Client: How does the starting nanobody sit on its target, the histidine-containing phosphotransfer protein of Punica granatum?
Target: MKRSSLLQQAAATKQTLFDEGVLDDQFLQLEDIYGDPKSLEELITWSFGESAKNIGTIEQLLERASIDFIEVGKALHKLKGTSASIGAKNVLMKVNEMTEQCKTNTVDGCKASLQGLKNEQNDLKEKLTIYLQMKRQAQPGGAA
Nanobody: EVQLVESGGGLVQAGGSLRLSCVASGITDGLDYAAWYRQPPGNERDWVATILYDSTPYADSVKGRFTVSRDNAKNTLYLQMNSLEPEDTATYYCWDFLRRIWGQGTLVTVSS

Structure prediction before any mutation:
């Protein structure tokens, strides 16, 4: 497969991510700033690890008999920053929705919101990983 | 008008240390979501370190040598750079993820 066809496939995949709301224009700014794909991939990989850590913290807090909504809010604040930094539009929307549920101390609402957030985070991770693999393969020497 | 101003760059011998500062003006809520980047001469801008509230990831090339910290009372982000190597020569920029603004940069030159 020619490199130009790989570039076209990567561009189409990225457009789908925007059309589906997985990414927003913040991601385009990251690509413009990062000329080195390794640096962008390092940031994205770190963001997935941080999100997994903060989601895990929220899960544990919501399993307690007495829920500390202040600590849930802190973990959501970290998720907000992580998601905003990489342009994760759908995830950020779910973080904002769950943040509102935590302000009202609505246990059932928070638990339902957590499932939606986990689903969007998994969707982001799957789709963005595919795009980054395609982008790497389209680079000179990128199939290594 | 939010602005970021880096300072503390200069010429240093390999093995030396520098402390960079990034002062934010026009904010009242601190630099909770910010990063340090660097641009080596003739090269593209590379990620160095990020601060996300209480989490501070580092690029592998600087881990163990560089430390990010902040003082929100002064609206200042810091980068302590130890055991500097010639490969660390670059213009260092701070970046605010939420406001999407860069500082002007401060040049660090590490000589052999």
């Amino acid at each position: 497969m020619k490199r130009s066809s790989l570039l076209q496939q990567a561009a189409a995949t990225k457009q789908t991510l925007f059309d589906e709301g997985v990414l927003d224009d913040q991601f385009l700014q990251l690509e413009d700033i990062y000329g080195d794909p390794k640096s962008l991939e390092e940031l994205i990989t770190w963001s997935f690890g941080e999100s997994a850590k903060n989601i895990g913290t929220i899960e544990q807090l919501l399993e307690r008999a007495s829920i500390d909504f202040i600590e849930v809010g802190k973990a959501l604040h970290k998720l907000k920053g992580t998601s905003a930094s990489i342009g994760a539009k759908n995830v950020l929307m779910k973080v904002n929705e769950m943040t509102e549920q935590c302000k009202t101390n609505t246990v059932d609402g928070c638990k339902a919101s957590l499932q939606g957030l986990k689903n969007e985070q998994n969707d982001l991770k799957e789709k963005l990983t595919i795009y980054l693999q395609m982008k790497r393969q389209a680079q000179p020497g990128g199939a290594a | 008008e939010v602005q970021l101003v880096e300072s503390g760059g200069g010429l240093v011998q390999a093995g030396g240390s520098l402390r960079l500062s990034c002062v934010a003006s026009g904010i009242t809520d601190g630099l909770d979501y910010a990063a340090w980047y660097r641009q080596p001469p003739g090269n593209e801008r590379d990620w160095v370190a990020t601060i996300l509230y209480d989490s501070t990831p580092y690029a592998d090339s600087v881990k163990g040598r560089f430390t990010v910290s902040r003082d929100n009372a002064k609206n200042t982000l810091y980068l302590q750079m130890n055991s500097l190597e010639p490969e660390d020569t670059a213009t260092y920029y701070c970046w605010d993820f939420l406001r999407r603004i860069w500082g002007q940069g401060t040049l660090v030159t590490v000589s052999s």

Consultant: Every structure and binding outcome here is computed, not measured. Numbering runs sequentially along each chain. The nanobody covers a mostly helical surface. Its CDR1 Tyr33 hydrogen-bonds to target His77, CDR2 lies against target Trp46, CDR3 reaches target Gln26 and Ser85, and the framework meets target Tyr34.

Client: Assuming the CDR3 variant p.Phe97Leu were built, would it beat the incumbent, our best design so far?

Consultant: Probably not; they'd be about even. Phe97 rests against target Ser85, while the smaller leucine only grazes target Gln26. The binder shifts, trading contacts for no predicted gain, so Phe97 stays.

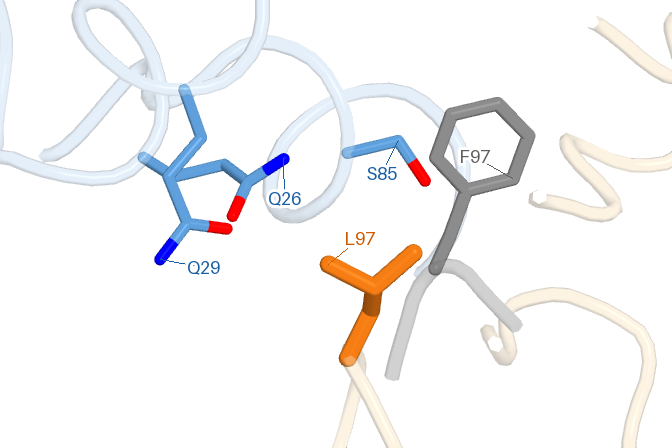
p.Phe97Leu near target Gln26, Gln29 and Ser85, with the old side chain gray, the new orange and target residues blue. The close-ups each come from a single predicted structure, whose polar contacts are dashed; the text follows the consensus of the predictions, so the two can differ.

Client: Does p.Pro57Lys, in CDR2, bind more tightly?

Consultant: Yes, more tightly, by prediction. Lysine keeps proline's contact with target Trp46 and also reaches target Glu42, while binder Asp60 no longer sits near that acid. A better charge match may be why. This becomes the incumbent.

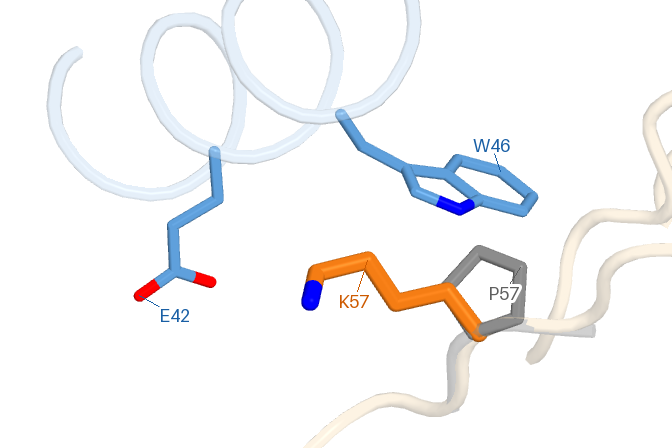
p.Pro57Lys near target Glu42 and Trp46, with the old binder laid onto the new pose.

Client: Relative to that, is p.Tyr33Arg with p.Arg100Ser tighter or looser?

Consultant: Far looser, as modelled. In the incumbent, Tyr33 lies against target Gly81, and CDR3's Arg100 forms a salt bridge with target Asp24 and a hydrogen bond with Gln26. The variant has no reliable placement, and neither change can be blamed alone.

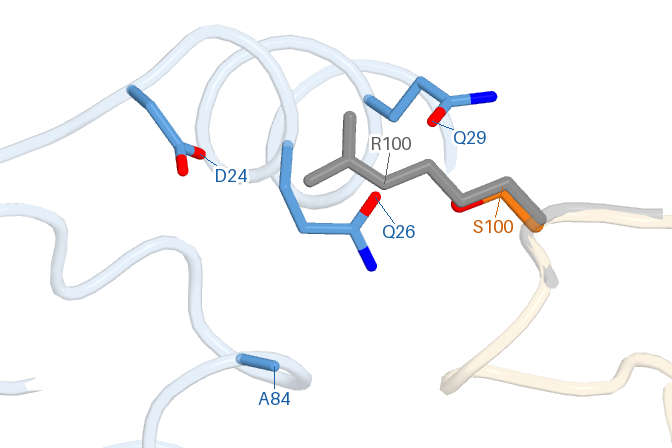
p.Arg100Ser near target Asp24 and Gln26, with the variant laid onto the earlier pose.

Client: Would p.Tyr33Gln with p.Arg100Thr beat the incumbent?

Consultant: Probably not; it would fall short, and its position is uncertain. Glutamine lacks a ring to cover target Gly81, and threonine cannot form a salt bridge with target Asp24. Either loss could matter.

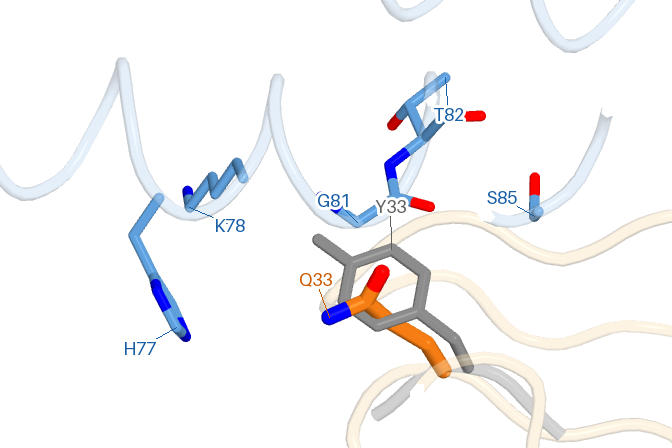
p.Tyr33Gln near target His77, Lys78 and Gly81.

Client: Does p.Leu52Arg with p.Arg100Leu bind more tightly?

Consultant: No, far less tightly in the prediction, without a dependable pose. A charge replaces the CDR2 leucine touching target Trp46, and the partner for target Asp24 disappears. Their effects cannot be separated.

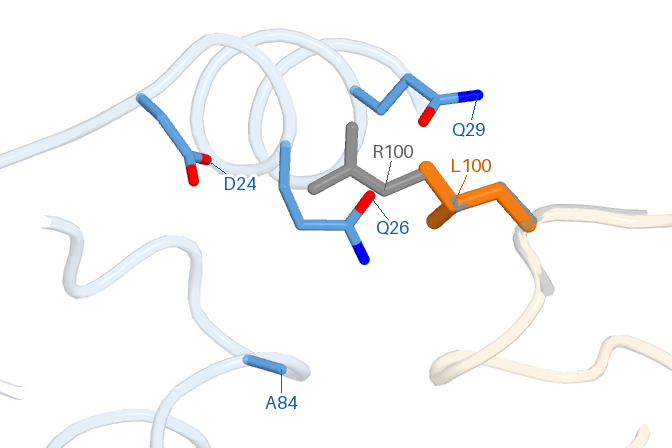
p.Arg100Leu near target Asp24 and Gln26, with the variant laid onto the earlier pose.

Client: Is p.Leu52Gln tighter or looser?

Consultant: Neither; predicted affinity about matches the incumbent's. Glutamine still touches target Trp46 and adds hydrogen bonds to target Thr82 and Ser85, which perhaps just repay the cost of burying an amide. Leu52 stays.

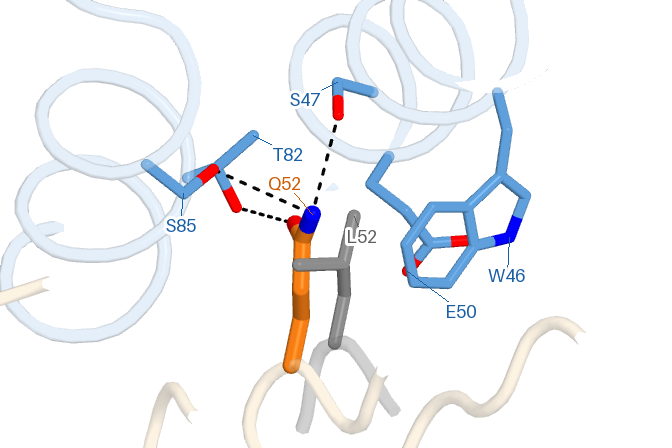
p.Leu52Gln near target Trp46, Thr82 and Ser85.

Client: Would p.Leu52Glu outdo the incumbent?

Consultant: Probably not; it would fall short, with no trustworthy pose. Since similarly shaped glutamine is tolerated, I infer that the negative charge is unwelcome beside target Trp46.

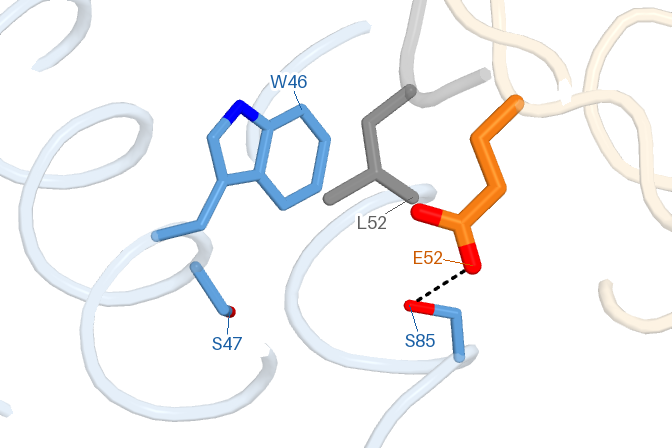
p.Leu52Glu near target Trp46, Ser47 and Ser85.

Client: Does p.Asp54Ser, in CDR2, bind more tightly?

Consultant: No, about as tightly, by prediction. Asp54 sits near the like-charged target Glu50, while serine makes no lasting contact. That repulsion apparently costs little, and Asp54 stays.

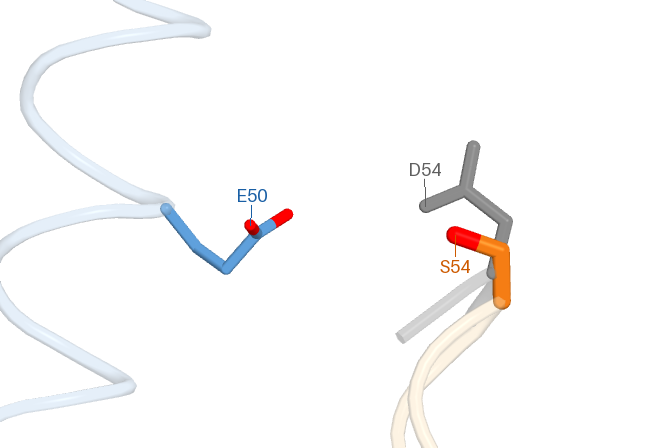
p.Asp54Ser near target Glu50.

Client: Is p.Asp29Asn, in CDR1, tighter or looser?

Consultant: Tighter, as computed, so it becomes the incumbent. Aspartate has no steady partner, and asparagine only brushes target His77. Elsewhere, binder Tyr33 meets target Lys78, and binder Ser55 hydrogen-bonds to target Trp46. Dropping an unpaired charge may help the loops settle.

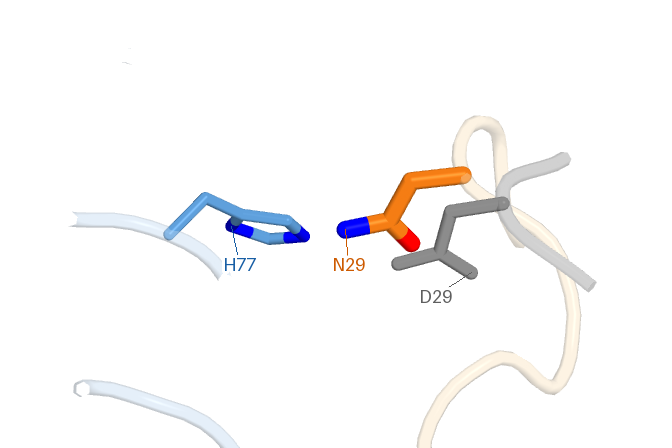
p.Asp29Asn near target His77.

Client: Would p.Tyr53Gly with p.Thr56Val, both in CDR2, beat that?

Consultant: Most likely, yes, and by far; both carry forward. Glycine gives up tyrosine's contact with target Lys78, and valine, like threonine, only skims target Trp46. Binder Ser55 and Lys57 lose target Glu50 and Glu42, respectively, but CDR1 gains: Asn29 and Asp32 engage target His77, and Tyr33 reaches target Thr82. Less bulk or more flexibility may allow closer seating, though neither change is isolated.

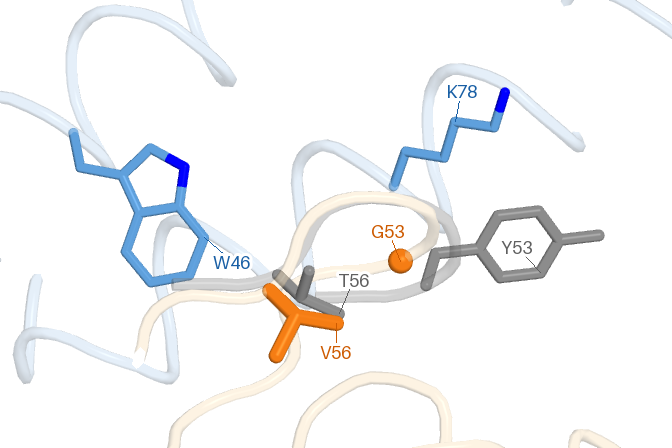
p.Tyr53Gly and p.Thr56Val near target Trp46 and Lys78.

Client: Does p.Tyr33Asn bind more tightly?

Consultant: No, far less tightly, as modelled. Tyrosine spans target Lys78, Gly81 and Thr82; asparagine keeps only Gly81. Binder Trp95 also loses contacts with target Gln26 and Gln29. A broad ring seems to suit the flat patch that glycine leaves on the helix.

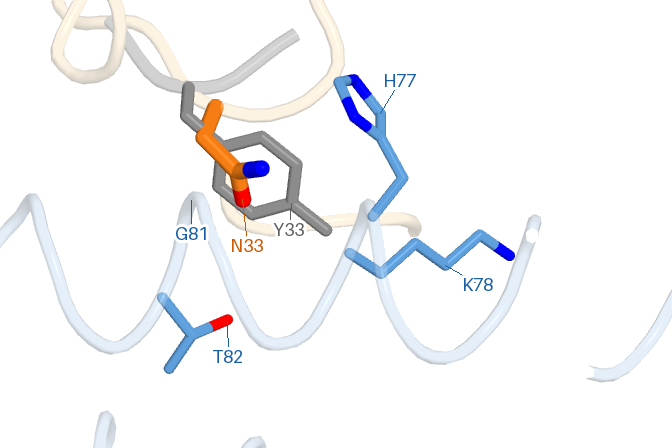
p.Tyr33Asn near target Lys78, Gly81 and Thr82.

Client: Is p.Ser55Tyr, in CDR2, tighter or looser?

Consultant: Looser, by prediction. Tyrosine touches target Leu43 and Trp46 but forfeits serine's hydrogen bond to Trp46. Binder Tyr33 also loses target Lys78 and Thr82, so the bulk may disturb the wider fit.

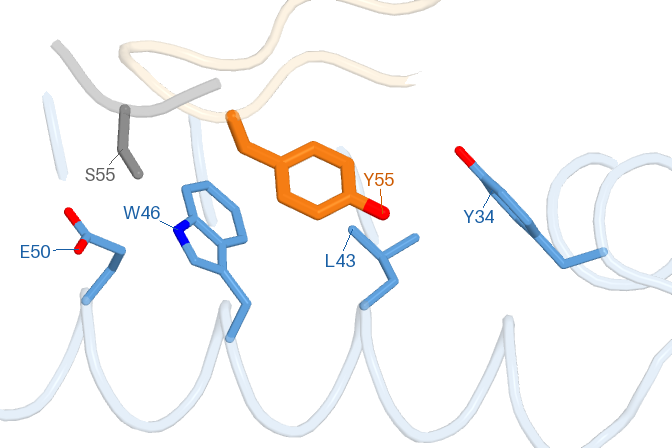
p.Ser55Tyr near target Leu43 and Trp46.

Client: Would p.Leu98Met, in CDR3, beat the incumbent?

Consultant: Probably not; they'd be even. Leucine leans on target Lys80, and the longer methionine also reaches target His77 and Gly81. Either hydrophobic chain seems adequate, and Leu98 stays.

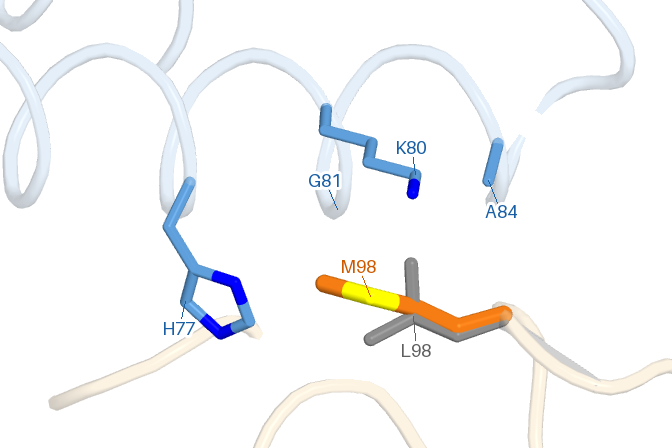
p.Leu98Met near target His77, Lys80 and Gly81.

Client: Does p.Val56Ala bind more tightly?

Consultant: No, about as tightly, as computed. Both side chains only graze target Trp46, so Val56 stays. This hints that Gly53 matters more in the earlier pair, without establishing it.

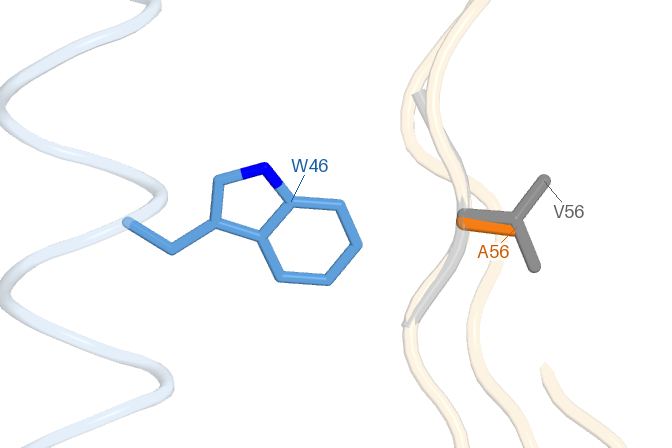
p.Val56Ala near target Trp46.

Client: Is p.Ser55Asp tighter or looser?

Consultant: Far looser in the prediction. Aspartate still touches target Trp46 but, like tyrosine, loses the hydrogen bond. It also puts a negative charge near target Glu50, which plausibly adds to the penalty.

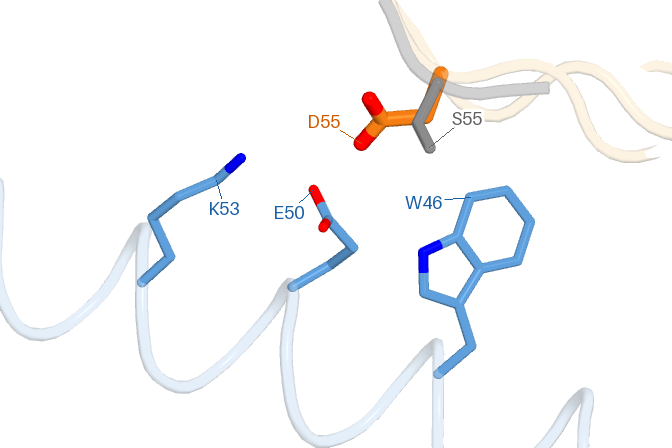
p.Ser55Asp near target Trp46, Glu50 and Lys53.

Client: Would p.Asn29Met with p.Leu52Ile beat the incumbent?

Consultant: Probably not; it would fall far short. Methionine keeps the contact with target His77, and isoleucine adds target Leu43 to Trp46. Yet the binder shifts, breaking hydrogen bonds from its Asp32 to target His77 and its Trp47 to target Tyr34. The contacts don't reveal which change is responsible.

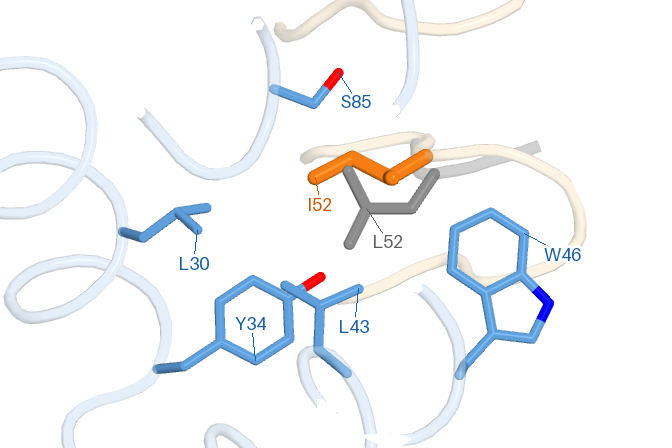
p.Leu52Ile near target Leu43 and Trp46, with the old binder laid onto the new pose.

Client: Which design comes out best overall?

Consultant: The one carrying p.Asp29Asn, p.Tyr53Gly, p.Thr56Val and p.Pro57Lys. It is predicted to bind far better than the start, with a confidently modelled interface.
Final sequence: EVQLVESGGGLVQAGGSLRLSCVASGITNGLDYAAWYRQPPGNERDWVATILGDSVKYADSVKGRFTVSRDNAKNTLYLQMNSLEPEDTATYYCWDFLRRIWGQGTLVTVSS

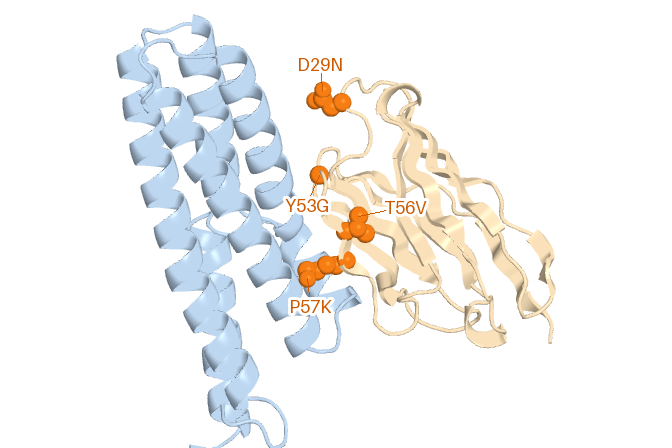
The final complex, with the target pale blue, the binder pale orange and changed side chains as orange spheres.

Client: So what does this target want from a binder?

Consultant: The predictions favor a broad aromatic at binder position 33, over target Lys78, Gly81 and Thr82, with neutral Asn29 and hydrogen-bonding Asp32 at target His77. Around target Trp46, they favor an uncharged leucine or glutamine at 52, a small hydrogen-bonding serine at 55 and lysine at 57. Glycine at 53 works alongside valine or alanine at 56.

In CDR3, binder Trp95 hydrogen-bonds to target Gln26 and Gln29, while 97 and 98 tolerate the hydrophobic swaps tried. Binder Arg100, paired with target Asp24, looks worth keeping, though it is never changed alone. The predictions argue against shrinking Tyr33, placing acids at 52 or 55, adding bulk at 55, or combining Met29 with Ile52.